The target is Glo, with this sequence: MRLLPLLLLFSTSAFASTDCEKAESMLSPSVHLVVQALRLHKQNADHKTIAQWRVNTFNPEIEKIITANELSPKELMSPDLSLTREVYNDVMMRSKIYVGHVYSYSKGTINEDAVEEQRKAINAVVQKFKSICVSQ

The starting minibinder has this sequence: SIEEILFTGPSELVKEVFEELVKALEGKSLKEQLELIAETMKEIYKKFEEADADDDDEDEPDYFDAYMKLRALYKKIKEEEKKQ

Folding the sequences together gives this model.
């Protein structure tokens, strides 16, 4: 069994909530996609390669995460404030922005600082989630 | 305040939407305000998704920022409602 990033290893000795388990089911695969985008970025992939990856991998995998978590279009637009929904809004939407920045960087329309800033923003959400779910 | 949340650094893309929202909220109950904000969030989310669908559309960050401001406002008013 492949071990996922540290964020995905919740302590079973603490009282872990069902909300934290559902949040992990969205966060883990989203982080995996962000890592793939980062790899393309560090390899200096051209914009056509990134666009093909968006269509063939990123977009379908995002839809799988949504489907696996039983999120309807109505629920995706809901202002629901649960931890599960907060992870979706902050991580999934930021992942889409990050992938867009990787694409824009490959076209020369933004610089490395802009791409790195968005990666750091995703990392901050991951740390917030660990603070809520692991330290409880 | 509502205006501090919405008008601290908004993109020109969403400024008119926020101005119309503030006018529409005037005189409404807290429950009605929550409903109007939620409807506006749905509209902004749709704009975010439309921008995301186009590789060359770079407006996603602006719509995301607007969405997060509306969520912050929603949370604030929801807390006010709970005190009643």
């Amino acid at each position: 069994m492949r071990l996922l990033p540290l964020l995905l290893l919740f302590s079973t000795s603490a009282f872990a909530s069902t909300d934290c388990e559902k949040a992990e089911s969205m966060l883990s695969p989203s982080v995996h996609l962000v890592v793939q985008a980062l790899r393309l970025h560090k390899q200096n992939a051209d914009h056509k390669t990134i666009a093909q990856w968006r269509v063939n991998t990123f977009n379908p995998e995002i839809e799988k995460i949504i489907t696996a978590n039983e999120l309807s279009p109505k629920e995706l637009m809901s202002p629901d404030l649960s931890l599960t929904r907060e992870v979706y809004n902050d991580v999934m939407m930021r992942s889409k922005i990050y992938v867009g920045h990787v694409y824009s960087y490959s076209k020369g329309t933004i610089n490395e600082d802009a791409v790195e800033e968005q990666r750091k923003a995703i990392n901050a959400v991951v740390q917030k989630f660990k603070s809520i779910c692991v330290s409880q | 305040s509502i205006e501090e949340i919405l008008f601290t650094g908004p993109s020109e893309l969403v400024k008119e939407v926020f101005e119309e929202l503030v006018k529409a909220l005037e005189g409404k109950s807290l429950k009605e305000q929550l409903e109007l904000i939620a409807e506006t969030m749905k509209e902004i989310y749709k704009k975010f998704e439309e921008a995301d669908a186009d590789d060359d559309d770079e407006d996603e960050p602006d719509y995301f920022d607007a969405y997060m401001k509306l969520r912050a406002l929603y949370k604030k008013i929801k807390e006010e409602e709970k005190k009643q």

All structures and effects on binding described here are computed predictions, not laboratory measurements.

How does predicted binding shift with p.Phe64His, which replaces a helix 4 residue resting against the target's Met93, Arg94 and Ile97? It shifts upward, and this mutant becomes the baseline. Histidine keeps those contacts and adds a hydrogen bond to target Asp90, suggesting that a polar ring suits this partly charged patch.

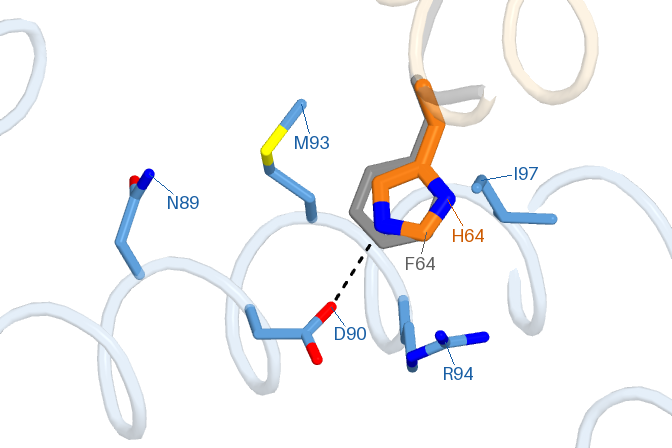
The p.Phe64His site, with the old side chain gray, the new one orange, and target residues including Asp90, Met93 and Arg94 blue. Dashes in these pictures mark polar contacts in a single prediction; the description keeps to bonds found in a majority of the models.

Is p.Glu49Ile, at a helix 3 residue salt-bridged to target Lys96, expected to enhance or reduce affinity? It is expected to reduce it. Isoleucine finds no lasting contact, and although binder Asp52 now pairs with Lys96, that apparently does not compensate.

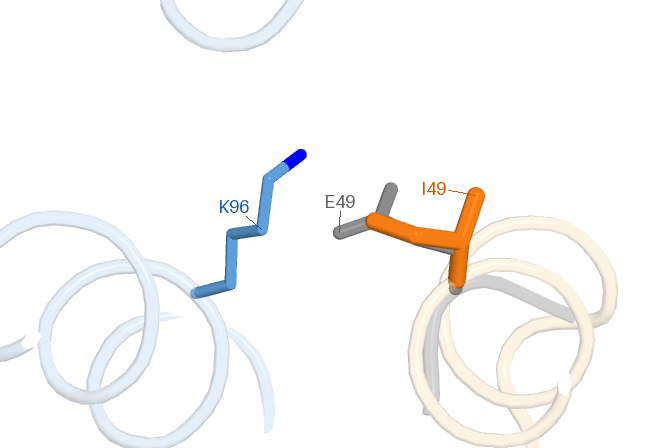
The p.Glu49Ile site beside target Lys96.

Does p.Glu60Ile, where helix 4 grazes the target's Arg54, Lys96 and Ile97, cost any binding? Yes, predicted binding drops. Ile60 meets target Ile97, but binder Phe48 loses that residue and binder Asp55 loses target Tyr103, so the new packing may come at the expense of existing contacts.

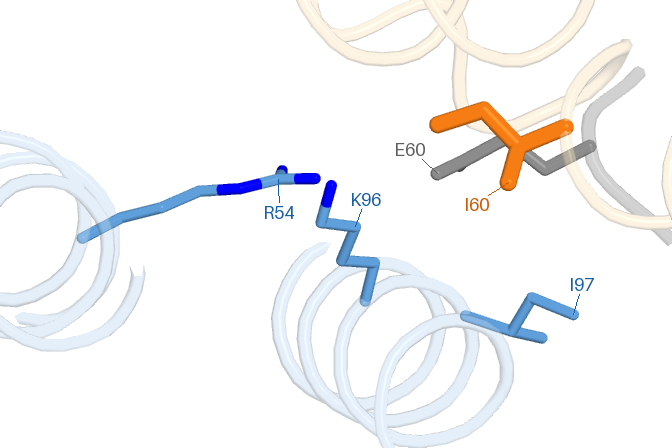
The p.Glu60Ile site with target Arg54, Lys96 and Ile97.

In what direction would p.Ala38Tyr/p.Met41Leu, at two helix 3 residues touching target Pro79, move binding? Sharply downward in the prediction, with no reliable placement of the binder. Tyrosine may be too large for alanine's space, though neither mutation is tested alone.

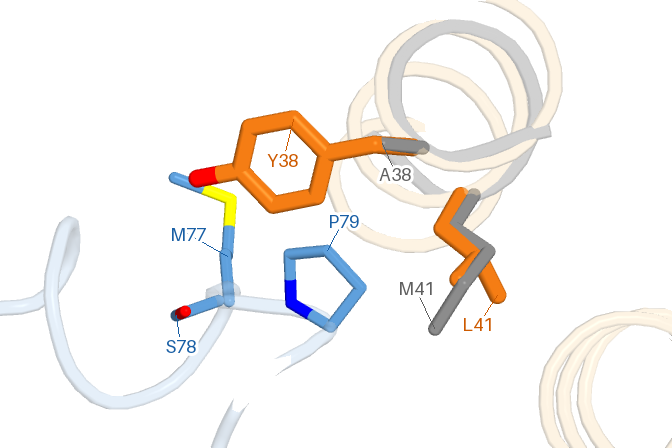
The p.Ala38Tyr/p.Met41Leu mutant laid onto the baseline pose, near target Met77, Ser78 and Pro79.

Does p.Ala38Leu/p.Met68Ala strengthen, weaken or preserve binding, given that the alanine meets target Pro79 and the helix 4 methionine only brushes target Asp90? It weakens it greatly, by the computed estimate, and the docking becomes uncertain. Crowding at position 38 is again plausible, but losing the methionine could also matter.

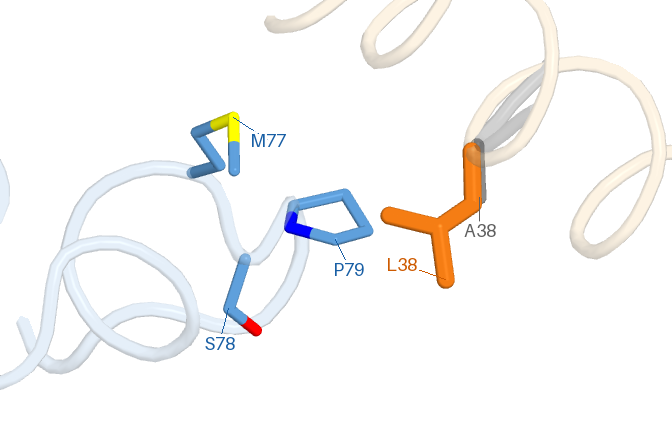
The p.Ala38Leu mutation laid onto the baseline pose, near target Met77, Ser78 and Pro79.

How does binding shift with p.Ala38Met/p.Lys75Leu, which replaces both the alanine against target Pro79 and a helix 4 lysine paired with target Glu86? It is predicted to shift far downward. No dependable complex emerges, and added bulk, the missing salt bridge or both could be responsible.

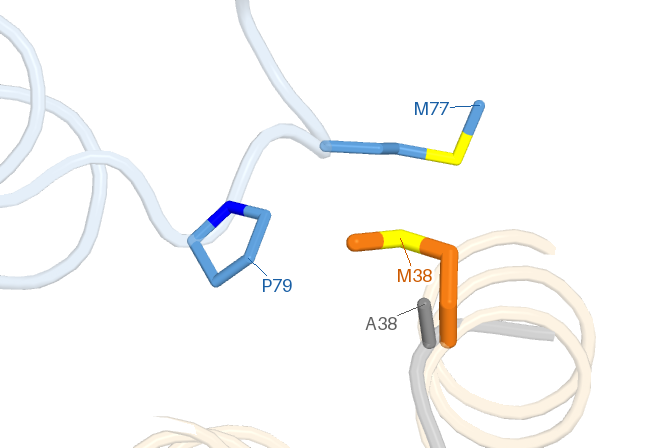
The p.Ala38Met site with target Met77 and Pro79.

Is p.Met68His/p.Lys75Asn, altering the light contact with target Asp90 and the salt bridge to target Glu86, expected to enhance or reduce affinity? It is expected to reduce it severely, leaving the binder's position unresolved. Removal of Lys75 is a recurring suspect, though the histidine's effect cannot be separated from it.

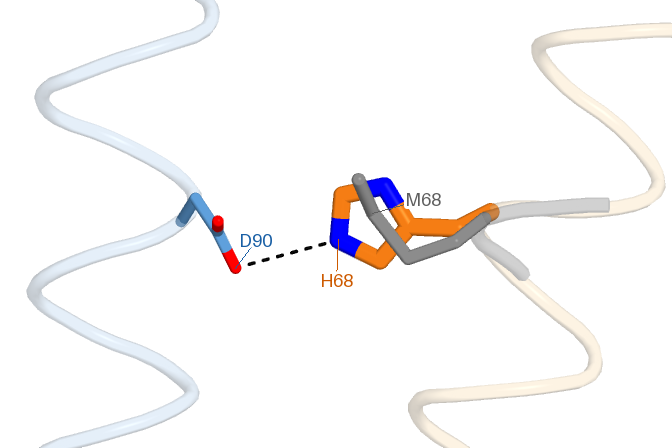
The p.Met68His site beside target Asp90.

Is there a cost to p.Tyr45Met, whose original helix 3 tyrosine lies against the target's Met77 and Met93 and hydrogen-bonds to its Asn89? Yes, much of the predicted binding is lost. Met45 still reaches both methionines, but the Asn89 bond disappears, as does binder Arg71's bond to the target's Ser78 backbone. Hydrophobicity alone seems insufficient without tyrosine's rigid ring or hydroxyl.

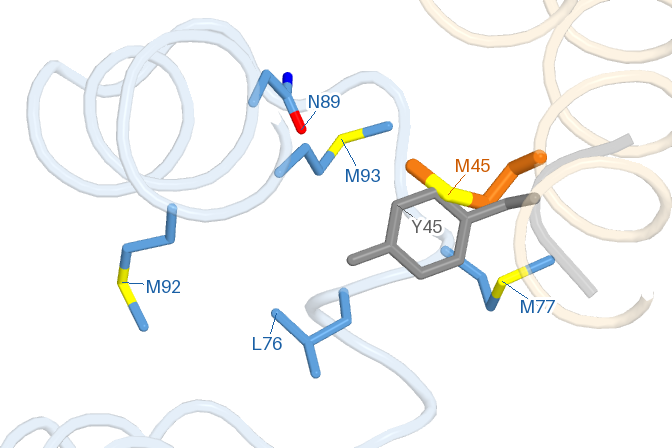
The p.Tyr45Met site among target residues including Met77, Asn89 and Met93.

Which way would binding move with p.Tyr45Thr/p.Phe48Glu, replacing that tyrosine and a helix 3 phenylalanine nestled against target Met93, Lys96 and Ile97? Steeply downward, as modelled, with no trustworthy arrangement of the pair. Removing both rings and putting a charge beside hydrophobic residues probably undermines the central packing.

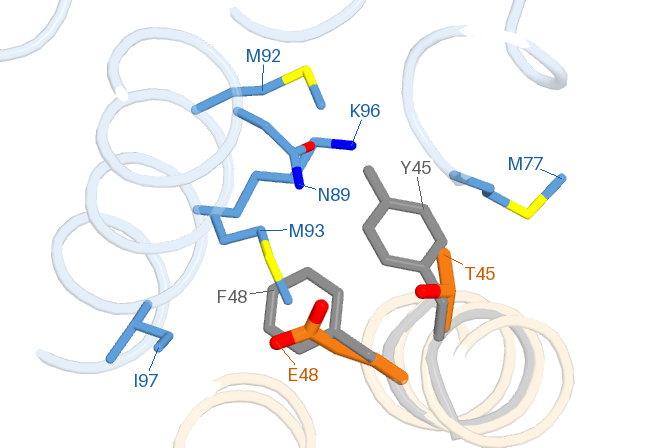
The p.Tyr45Thr/p.Phe48Glu mutant laid onto the baseline pose, near target Met77, Met93, Lys96 and Ile97.

Does p.Asp52Met, at a helix 3 residue that pairs with target Arg54 and touches target Lys96, strengthen, weaken or preserve binding? It weakens it greatly, by this prediction. The new contacts cannot be read reliably, but an acid plausibly suits these positive neighbours better than methionine does.

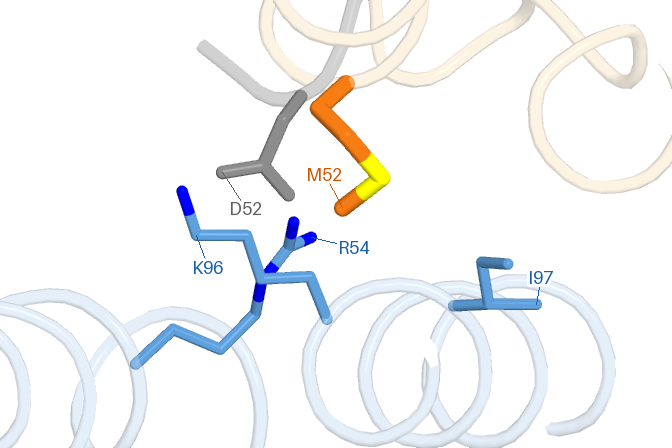
The p.Asp52Met site with target Arg54, Lys96 and Ile97.

How does binding shift with p.Asp55Ser/p.Lys75Asn, where the loop aspartate pairs with target Arg54 and touches target Tyr103, and the lysine pairs with target Glu86? Modelled binding shifts far downward, without a settled pose. Neither neutral replacement can form a salt bridge, a likely cause, though each one's share is unknown.

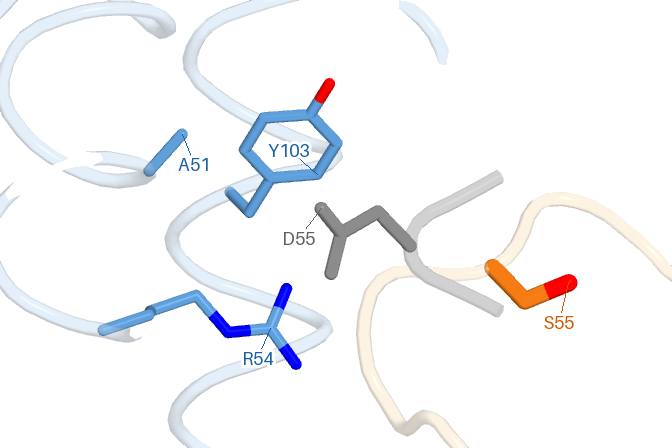
The p.Asp55Ser site with target Ala51, Arg54 and Tyr103.

Is p.Arg71Ala expected to enhance or reduce affinity, when this helix 4 arginine hydrogen-bonds to the target's backbone at Ser78 and Pro79 and pairs with its Glu86? It is expected to reduce it. Alanine makes no stable contact, and binder Tyr45 loses its bond to target Asn89. Arginine's reach and charge appear useful here.

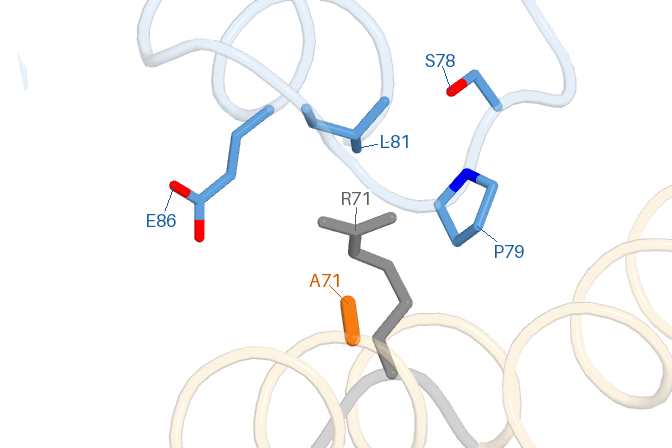
The p.Arg71Ala site with target Ser78, Pro79, Leu81 and Glu86.

Does p.Asp57Val, at a helix 4 residue with no persistent target contact, cost anything? No, it gains predicted binding and joins His64 in the baseline. Valine settles against target Gly100, His101 and Ser104, while binder Pro61 reaches target Ile97 and His64 hydrogen-bonds to target Arg94. These additions seem to outweigh the losses, which include the binder's links from Tyr45 to target Asn89 and from Asp52 to target Arg54.

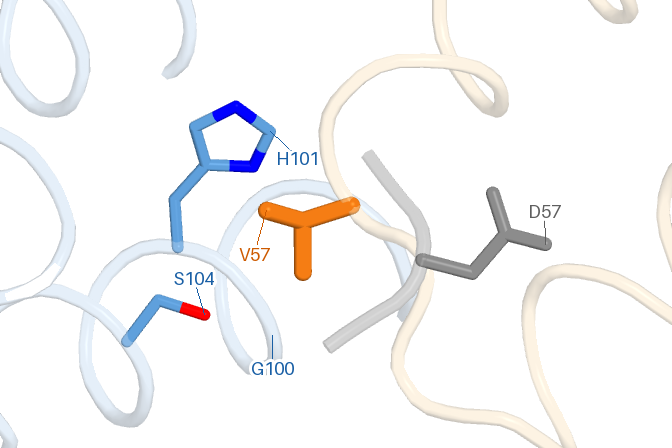
The p.Asp57Val site, with the earlier binder laid onto the new pose, near target Gly100, His101 and Ser104.

In what direction would p.Phe48Ile/p.Glu49Lys move binding, replacing the ring against target Met93, Lys96 and Ile97 and the acid paired with that lysine? Far downward, by prediction, and the binder cannot be placed with confidence. Charge repulsion and poorer packing are both possible causes.

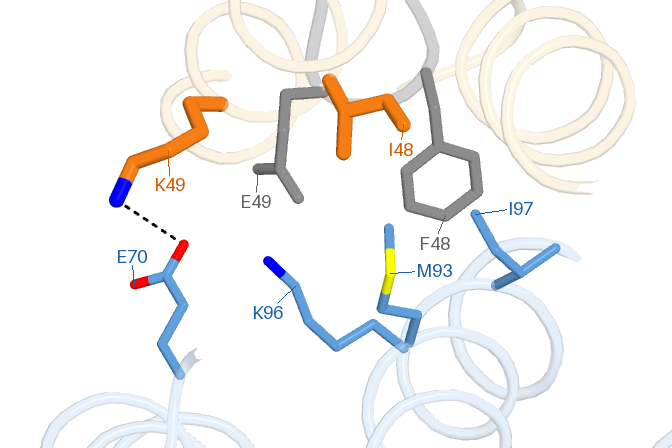
The p.Phe48Ile/p.Glu49Lys sites with target Glu70, Met93, Lys96 and Ile97.

Does p.Met41Phe/p.Glu60Met, at residues now touching target Pro79 and Ile97 respectively, strengthen, weaken or preserve binding? It strengthens it, by the computed estimate, and both mutations enter the baseline. Phe41 spans target Met77, Ser78 and Pro79, Met60 lies along target Lys96 and Ile97, and binder Tyr67 bonds to the target's Leu76 backbone. Broader packing probably helps, though neither mutation can claim the credit alone. Flexible methionine may fit position 60 better than branched isoleucine, but the surrounding binder also differs.

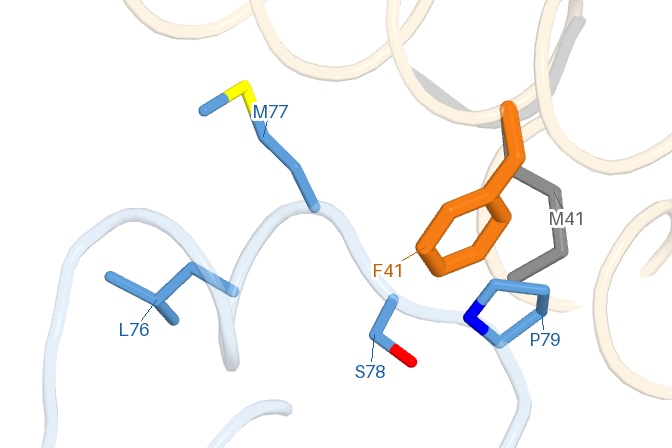
The p.Met41Phe site with target Leu76, Met77, Ser78 and Pro79.

How does binding shift with p.Lys15Leu, at a helix 2 residue lacking any regular target contact? Predicted binding is about the same, and the baseline stands. Leucine does not engage the target either, which probably explains the result.

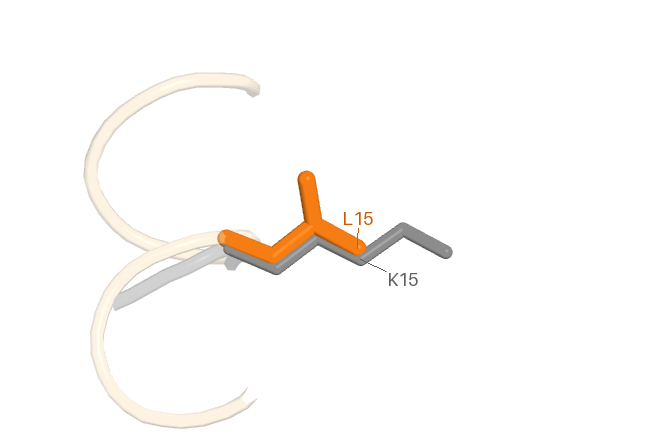
The p.Lys15Leu site, with no target residue close enough to draw.

The best design overall carries p.Met41Phe/p.Asp57Val/p.Glu60Met/p.Phe64His and is predicted to bind far better than the start, with a confidently modelled interface. Its sequence is: SIEEILFTGPSELVKEVFEELVKALEGKSLKEQLELIAETFKEIYKKFEEADADDDVEDMPDYHDAYMKLRALYKKIKEEEKKQ

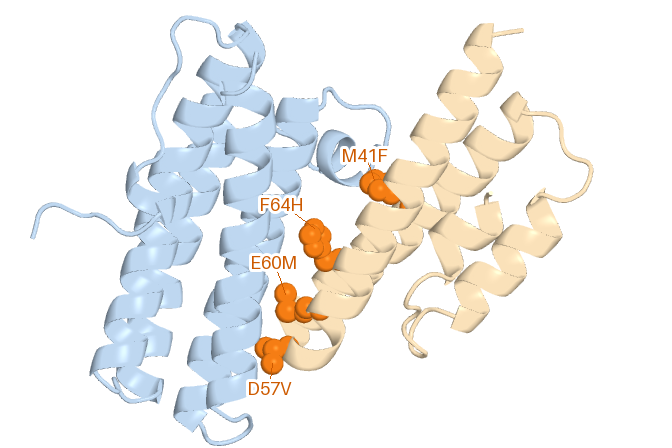
The final complex, with the target pale blue, the binder pale orange, and side chains that differ from the start as orange spheres.

Against Glo, the predictions favor an aromatic core, with binder Tyr45 and Phe48 covering the target's Met77, Met93 and Ile97. They favor extending it with a compact hydrophobic residue at 57, a hydrogen-bonding ring at 64 and, as a pair, phenylalanine at 41 and methionine at 60.

Around that core, they favor complementary charges: binder acids at 49, 52 and 55 facing target Lys96 and Arg54, and binder Arg71 and Lys75 facing target Glu86. Position 38, against target Pro79, seems best left small. The evidence for binder positions 38, 48, 55 and 75 comes only from combined mutations and is less certain. The predictions argue against removing the core rings, neutralizing or reversing those charges, and assuming that any hydrophobic addition helps, as isoleucine at 49 or 60 shows.